# Tuning a minibinder against the UPF0235 protein D6731_14065

The target, UPF0235 protein D6731_14065 from a Planctomycetota bacterium: MSGRLELVPSDSGVLVRVAARPGAARSAIQGVLGGALKVAVAAPPEKGKANKELTRFLARRLGVRRAQVSLVSGEASRSKTIRIDGLCEAEVRARLADPG

The starting minibinder, 89 residues long: SDELENKIDDAFYEFNRRGYKKAEQLLAEMKEHRKSKGSKFSPELREKFNKINESYQDKIIELVENNKESELEKLFEEFVKELKELFSQ

The site is an arginine-rich surface of helices and a loop. The binder's first helix lies across it, pairing E5, D9 and D10 with target arginines R56, R60, R65 and R66. Binder I8 and F12 rest against target R60, while binder Y13 covers the target's G63–V64–R65 loop.

All structures and binding effects here come from computation, not measurement. Each variant is built from and compared with the incumbent, the best design so far. Mutations always refer to the binder.

## 1. E54P

E54P leaves predicted affinity about level. Neither glutamate nor proline at this helix 3 position makes steady contact with the target. Proline often disrupts helices, but no cost shows here. The starting design remains the incumbent.

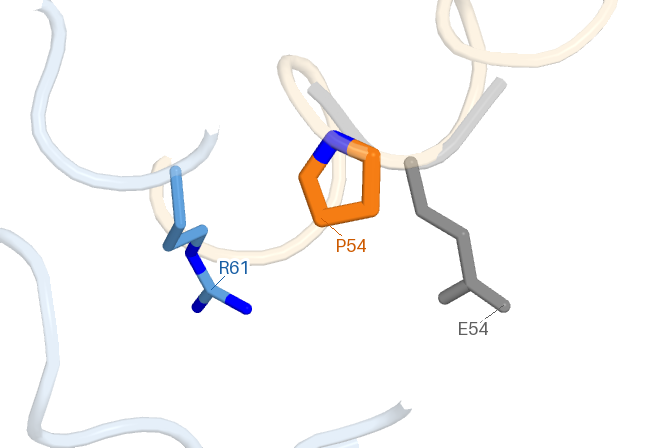
E54P, with the old side chain in gray, the new one in orange and target R61 in blue. The close-ups each come from a single predicted structure, whose polar contacts are dashed; the text goes by what most predictions agree on, which may be fewer bonds.

## 2. I8W

The predicted effect of I8W on binding is strongly unfavorable. Isoleucine sits against target R60, whereas the tryptophan variant has no reliable docked arrangement. The much larger side chain may not fit.

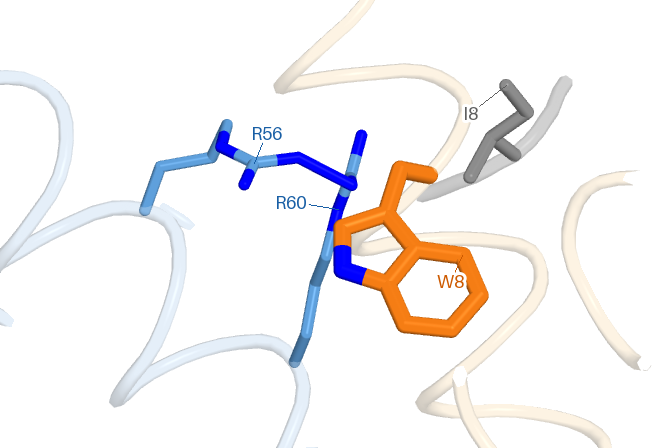
I8W beside target R56 and R60.

## 3. Y13K

What Y13K does is sharply reduce modelled binding. Tyrosine covers target G63, V64 and R65; with lysine, the binder's placement becomes uncertain. Losing the flat ring and bringing positive charge toward an arginine could both contribute.

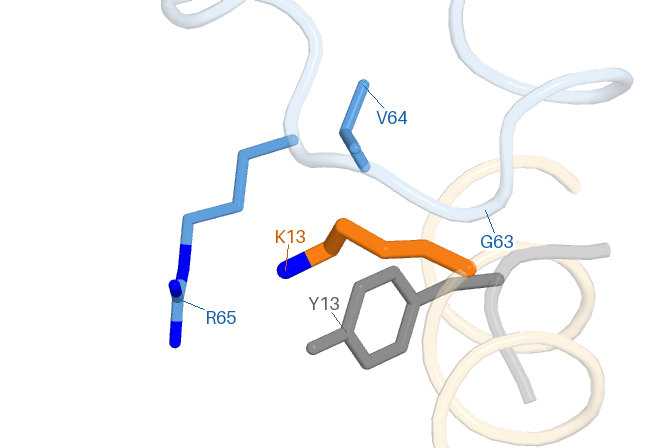
Y13K with target G63, V64 and R65.

## 4. E5K + R46L

This pair brings a large loss of predicted affinity. Binder E5 forms salt bridges with target R56 and R60, while binder R46 only grazes target A97 and D98. The variant has no dependable pose. Charge reversal is a plausible cause, but neither mutation is tested alone.

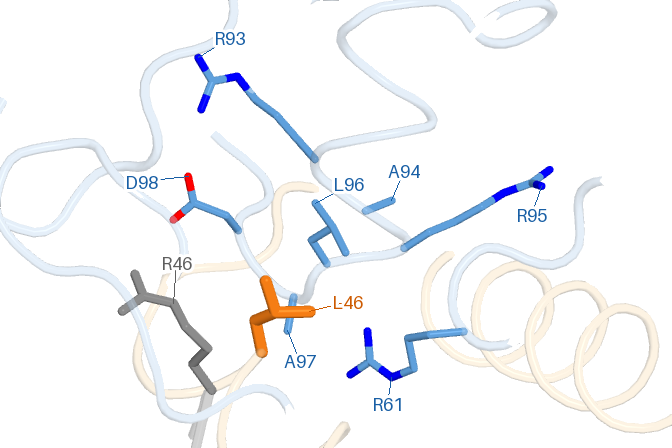
R46L with target R61 and the stretch from R93 to D98.

## 5. N53M

The computed effect of N53M on binding is favorable. Neither side chain holds a steady contact with the target, so the contacts do not explain the gain. M53 carries forward in the new incumbent.

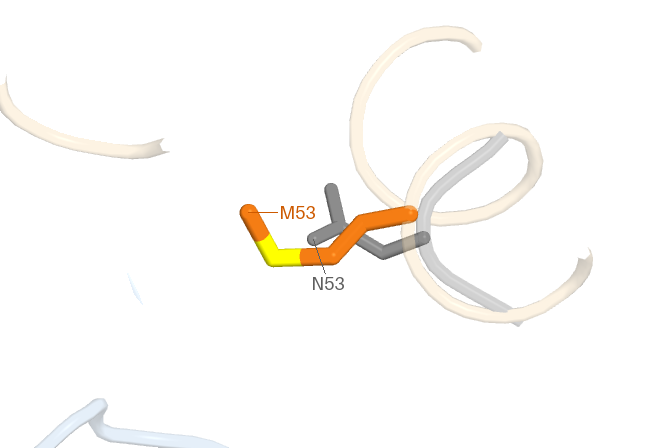
N53M, with no target residue near enough to draw.

## 6. D9N + E54Q

Together, D9N + E54Q greatly weaken predicted binding. In the incumbent, D9 bridges target R60 and R66, and E54 just brushes target R61. With both acids turned into neutral amides, no convincing complex emerges. The charge at binder position 9 looks the likelier loss, though this pair cannot prove it.

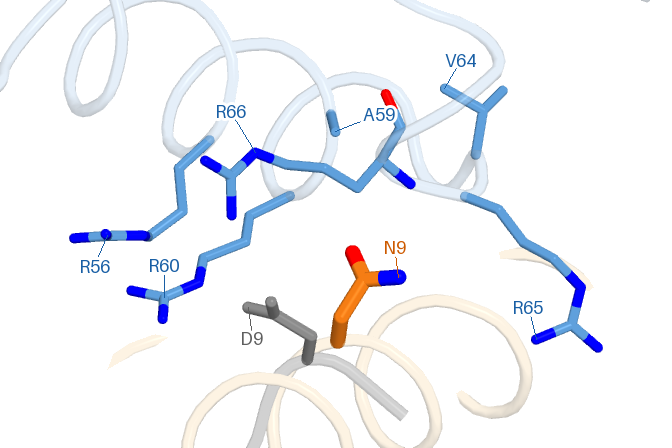
D9N among target residues including R56, R60, R65 and R66.

## 7. D10E + M30Q

D10E + M30Q yields a gain in predicted affinity. The longer acid keeps the salt bridge to target R65, and binder loop position 30 has no steady target contact before or after. Elsewhere, binder E5 gains a bridge to target K52, and binder Y20 now meets target G63. The helix may settle differently, but neither mutation can be credited alone. Both enter the incumbent.

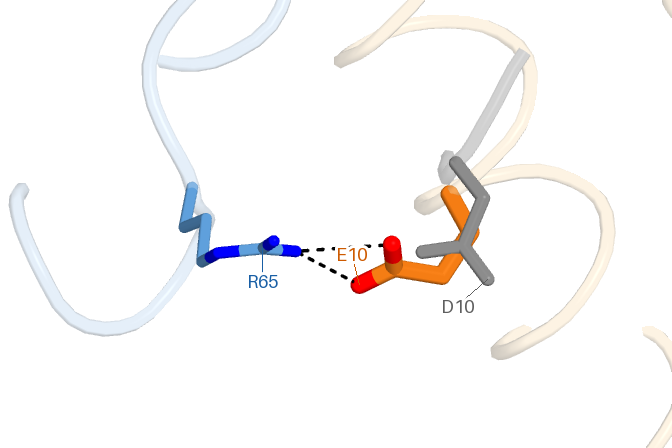
D10E beside target R65.

## 8. E54Y + K84E

The expected effect of E54Y + K84E on binding is unfavorable. By now, binder E54 forms a salt bridge with target R61, which tyrosine replaces with a hydrogen bond and packing. Binder position 84, on helix 4, has no steady target contact either way. Binder D9 gains packing against target R66, but the new contacts may not repay the lost charge pair.

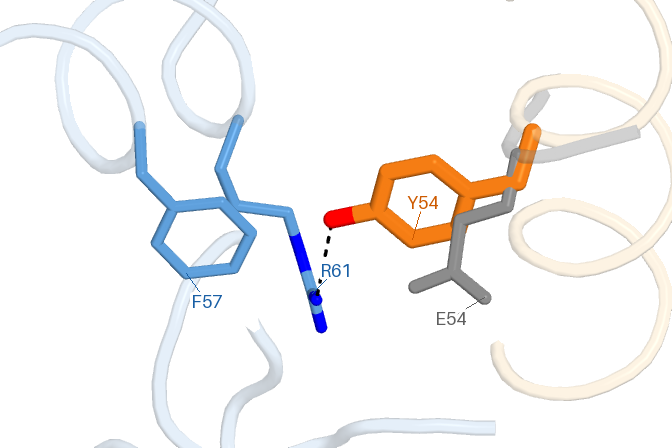
E54Y with target F57 and R61.

## 9. M53N

What the reversion M53N does is reduce predicted binding. Methionine now lightly touches target R61, whereas asparagine makes no lasting contact. So faint a touch is a thin explanation, but the result agrees with variant 5, and M53 stays.

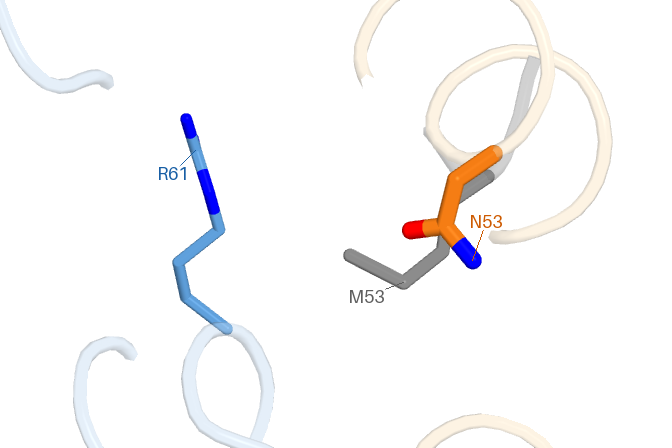
M53N near target R61.

## 10. F12R

F12R produces a large drop in predicted affinity. Phenylalanine lies against target R60, and the arginine variant cannot be placed with confidence. An aromatic ring is a good partner for an arginine, whereas another positive charge probably repels it.

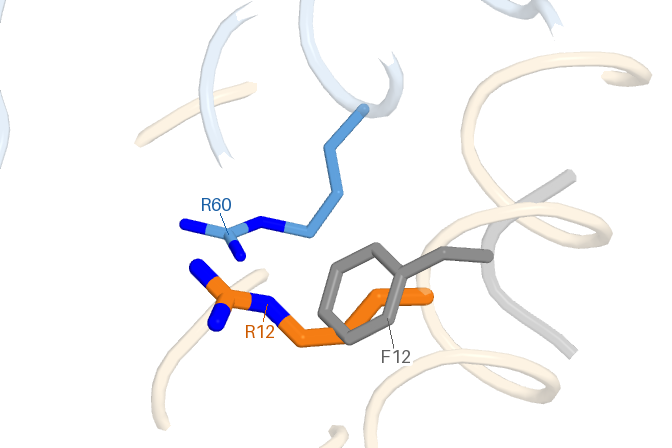
F12R beside target R60.

## 11. Y13K + E54D

The modelled effect of this pair on binding is strongly unfavorable. Binder Y13 covers the target loop and binder E54 bridges target R61; after mutation, no reliable pose remains. Y13K was similarly damaging by itself, so this says little about the shorter acid at position 54.

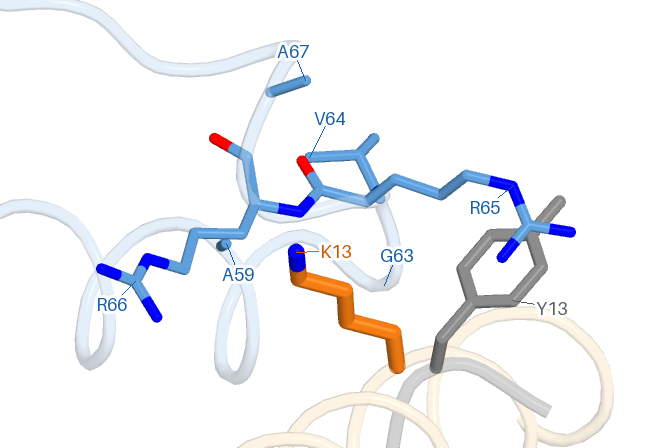
Y13K with target A59 and the stretch from G63 to A67.

## 12. D58E

D58E basically leaves predicted binding as it was. Aspartate only skims target R26 in the incumbent, and glutamate has no steady partner, suggesting that this contact matters little. D58 is retained.

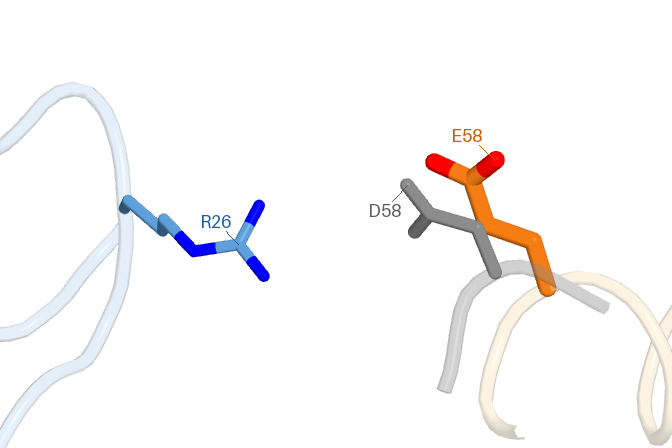
D58E near target R26.

## 13. Y13E

Y13E leads to a steep loss of predicted affinity. Glutamate might seem suited to target R65, yet without tyrosine's packing on the loop, the docking is uncertain. Since both charges fare badly here, the ring is probably what matters.

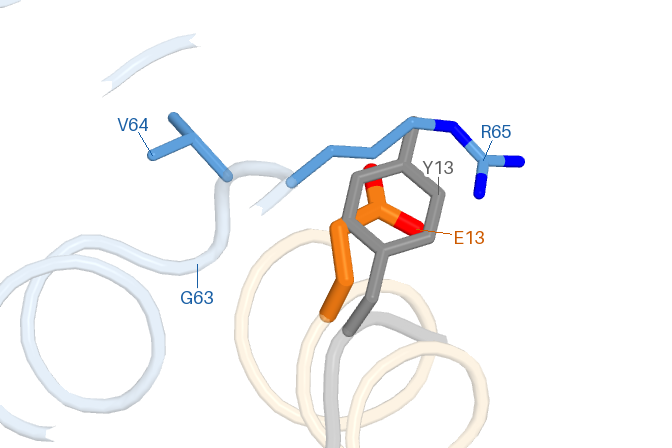
Y13E with target G63, V64 and R65.

## 14. F12W + E24I

The computed effect of F12W + E24I on binding is highly unfavorable. Binder F12 rests on target R60, and binder E24 sits near the like-charged target E91. Despite removing that possible repulsion, the variant finds no trustworthy pose. Tryptophan may be too bulky, although its effect is not isolated.

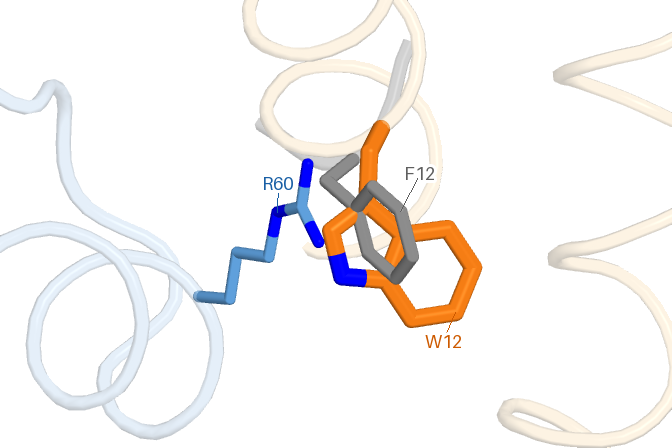
F12W beside target R60.

## 15. N50F

What N50F does is boost predicted binding. Asparagine scarcely reaches target R61, while phenylalanine presses against both R61 and R95, plausibly giving helix 3 a firmer hold. Binder D9 also gains packing on target R66, though binder E5 and D9 lose their bridges to target R56. F50 joins the incumbent.

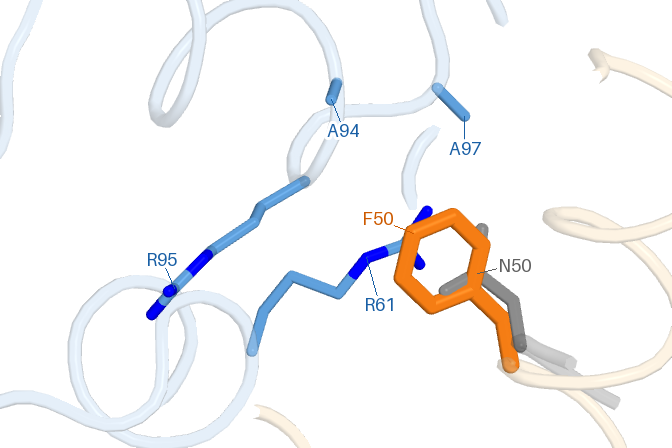
N50F with target R61, A94, R95 and A97.

## 16. D9Q + E54K

D9Q + E54K gives a large loss in predicted affinity. Binder position 9 trades its bridges to target R60 and R66 for packing on R56, and position 54 loses its bridge to target R61. Binder E5 switches from target K52 to R56, and binder R46 loses a hydrogen bond to the backbone of target A94. Removing two acids and adding a lysine probably suits this positive surface poorly.

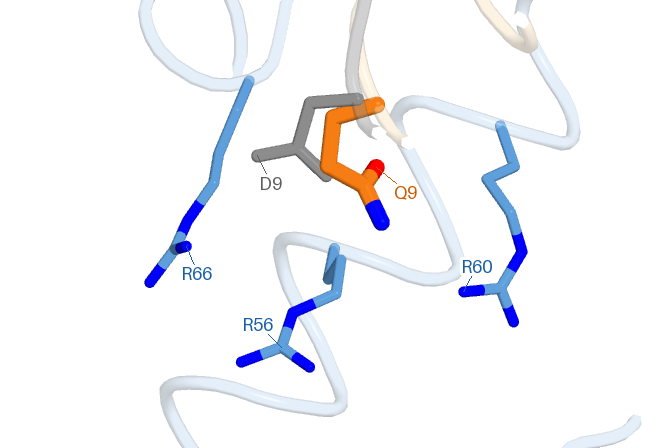
D9Q with target R56, R60 and R66.

## 17. D9E + E24I

The predicted effect of D9E + E24I on binding is roughly neutral. Binder E9 keeps the bridge to target R60, gives up R66 and leans on R56. E24I removes both a bridge to target R95 and a possible repulsion from target E91, which may cancel out. The incumbent stands.

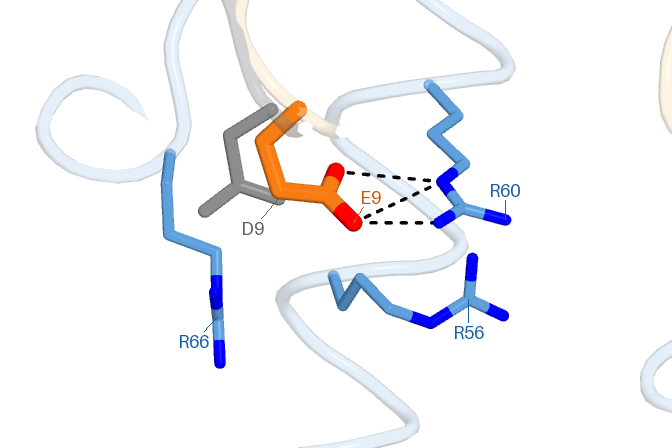
D9E with target R56, R60 and R66.

## 18. E5V + E10W

These two mutations greatly reduce modelled binding. The salt bridges to target K52 and R65 disappear, and the binder adopts a different pose, with its V5 against target R78 and its W10 against target P45 and E46. The acids may help position helix 1, but their contributions cannot be separated.

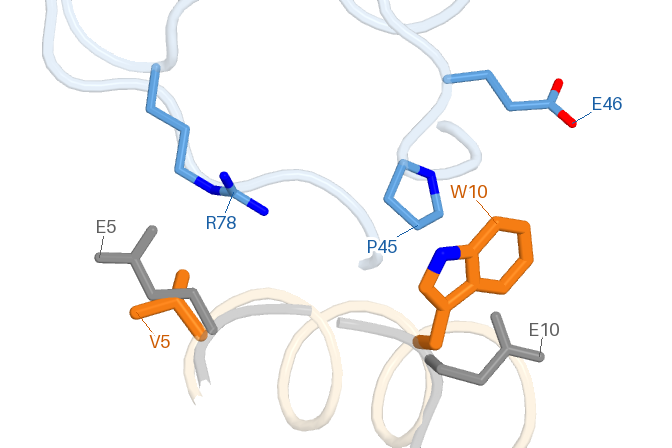
E5V + E10W with target P45, E46 and R78.

## The best design and what this target wants

The best design is variant 15, which carries D10E + M30Q + N50F + N53M and is predicted to bind far better than the start, with a confidently modelled interface.

Its sequence: SDELENKIDEAFYEFNRRGYKKAEQLLAEQKEHRKSKGSKFSPELREKFFKIMESYQDKIIELVENNKESELEKLFEEFVKELKELFSQ

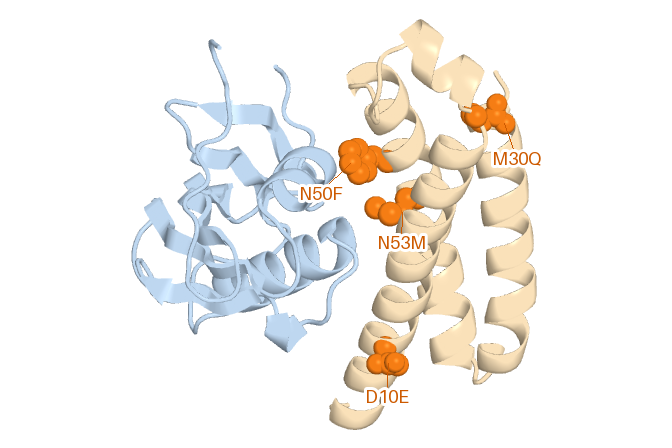
The whole final complex, with the target in pale blue, the binder in pale orange and side chains changed from the start as orange spheres.

The predictions favor acids facing the target's positive charges. On helix 1, binder E5 pairs with target K52, binder D9 with target R60 and R66, and binder E10 with target R65. On helix 3, binder E54 pairs with target R61, though it is dispensable before that bridge forms. Either acid appears acceptable at position 9. The support for these charges comes from paired mutations, so their individual worth is uncertain.

The predictions also favor aromatic packing: binder F12 on target R60, binder Y13 on the target loop, and binder F50 on target R61 and R95. Methionine is preferred to asparagine at binder position 53, where it ends up against target R61. Binder N16, Y20 and R46 add hydrogen bonds to the target backbone, though none is tested alone.

The changes to avoid, on this computed evidence, are charged replacements for binder F12 or Y13, tryptophan at position 8 and probably 12, and neutralizing or reversing the acids that anchor helix 1.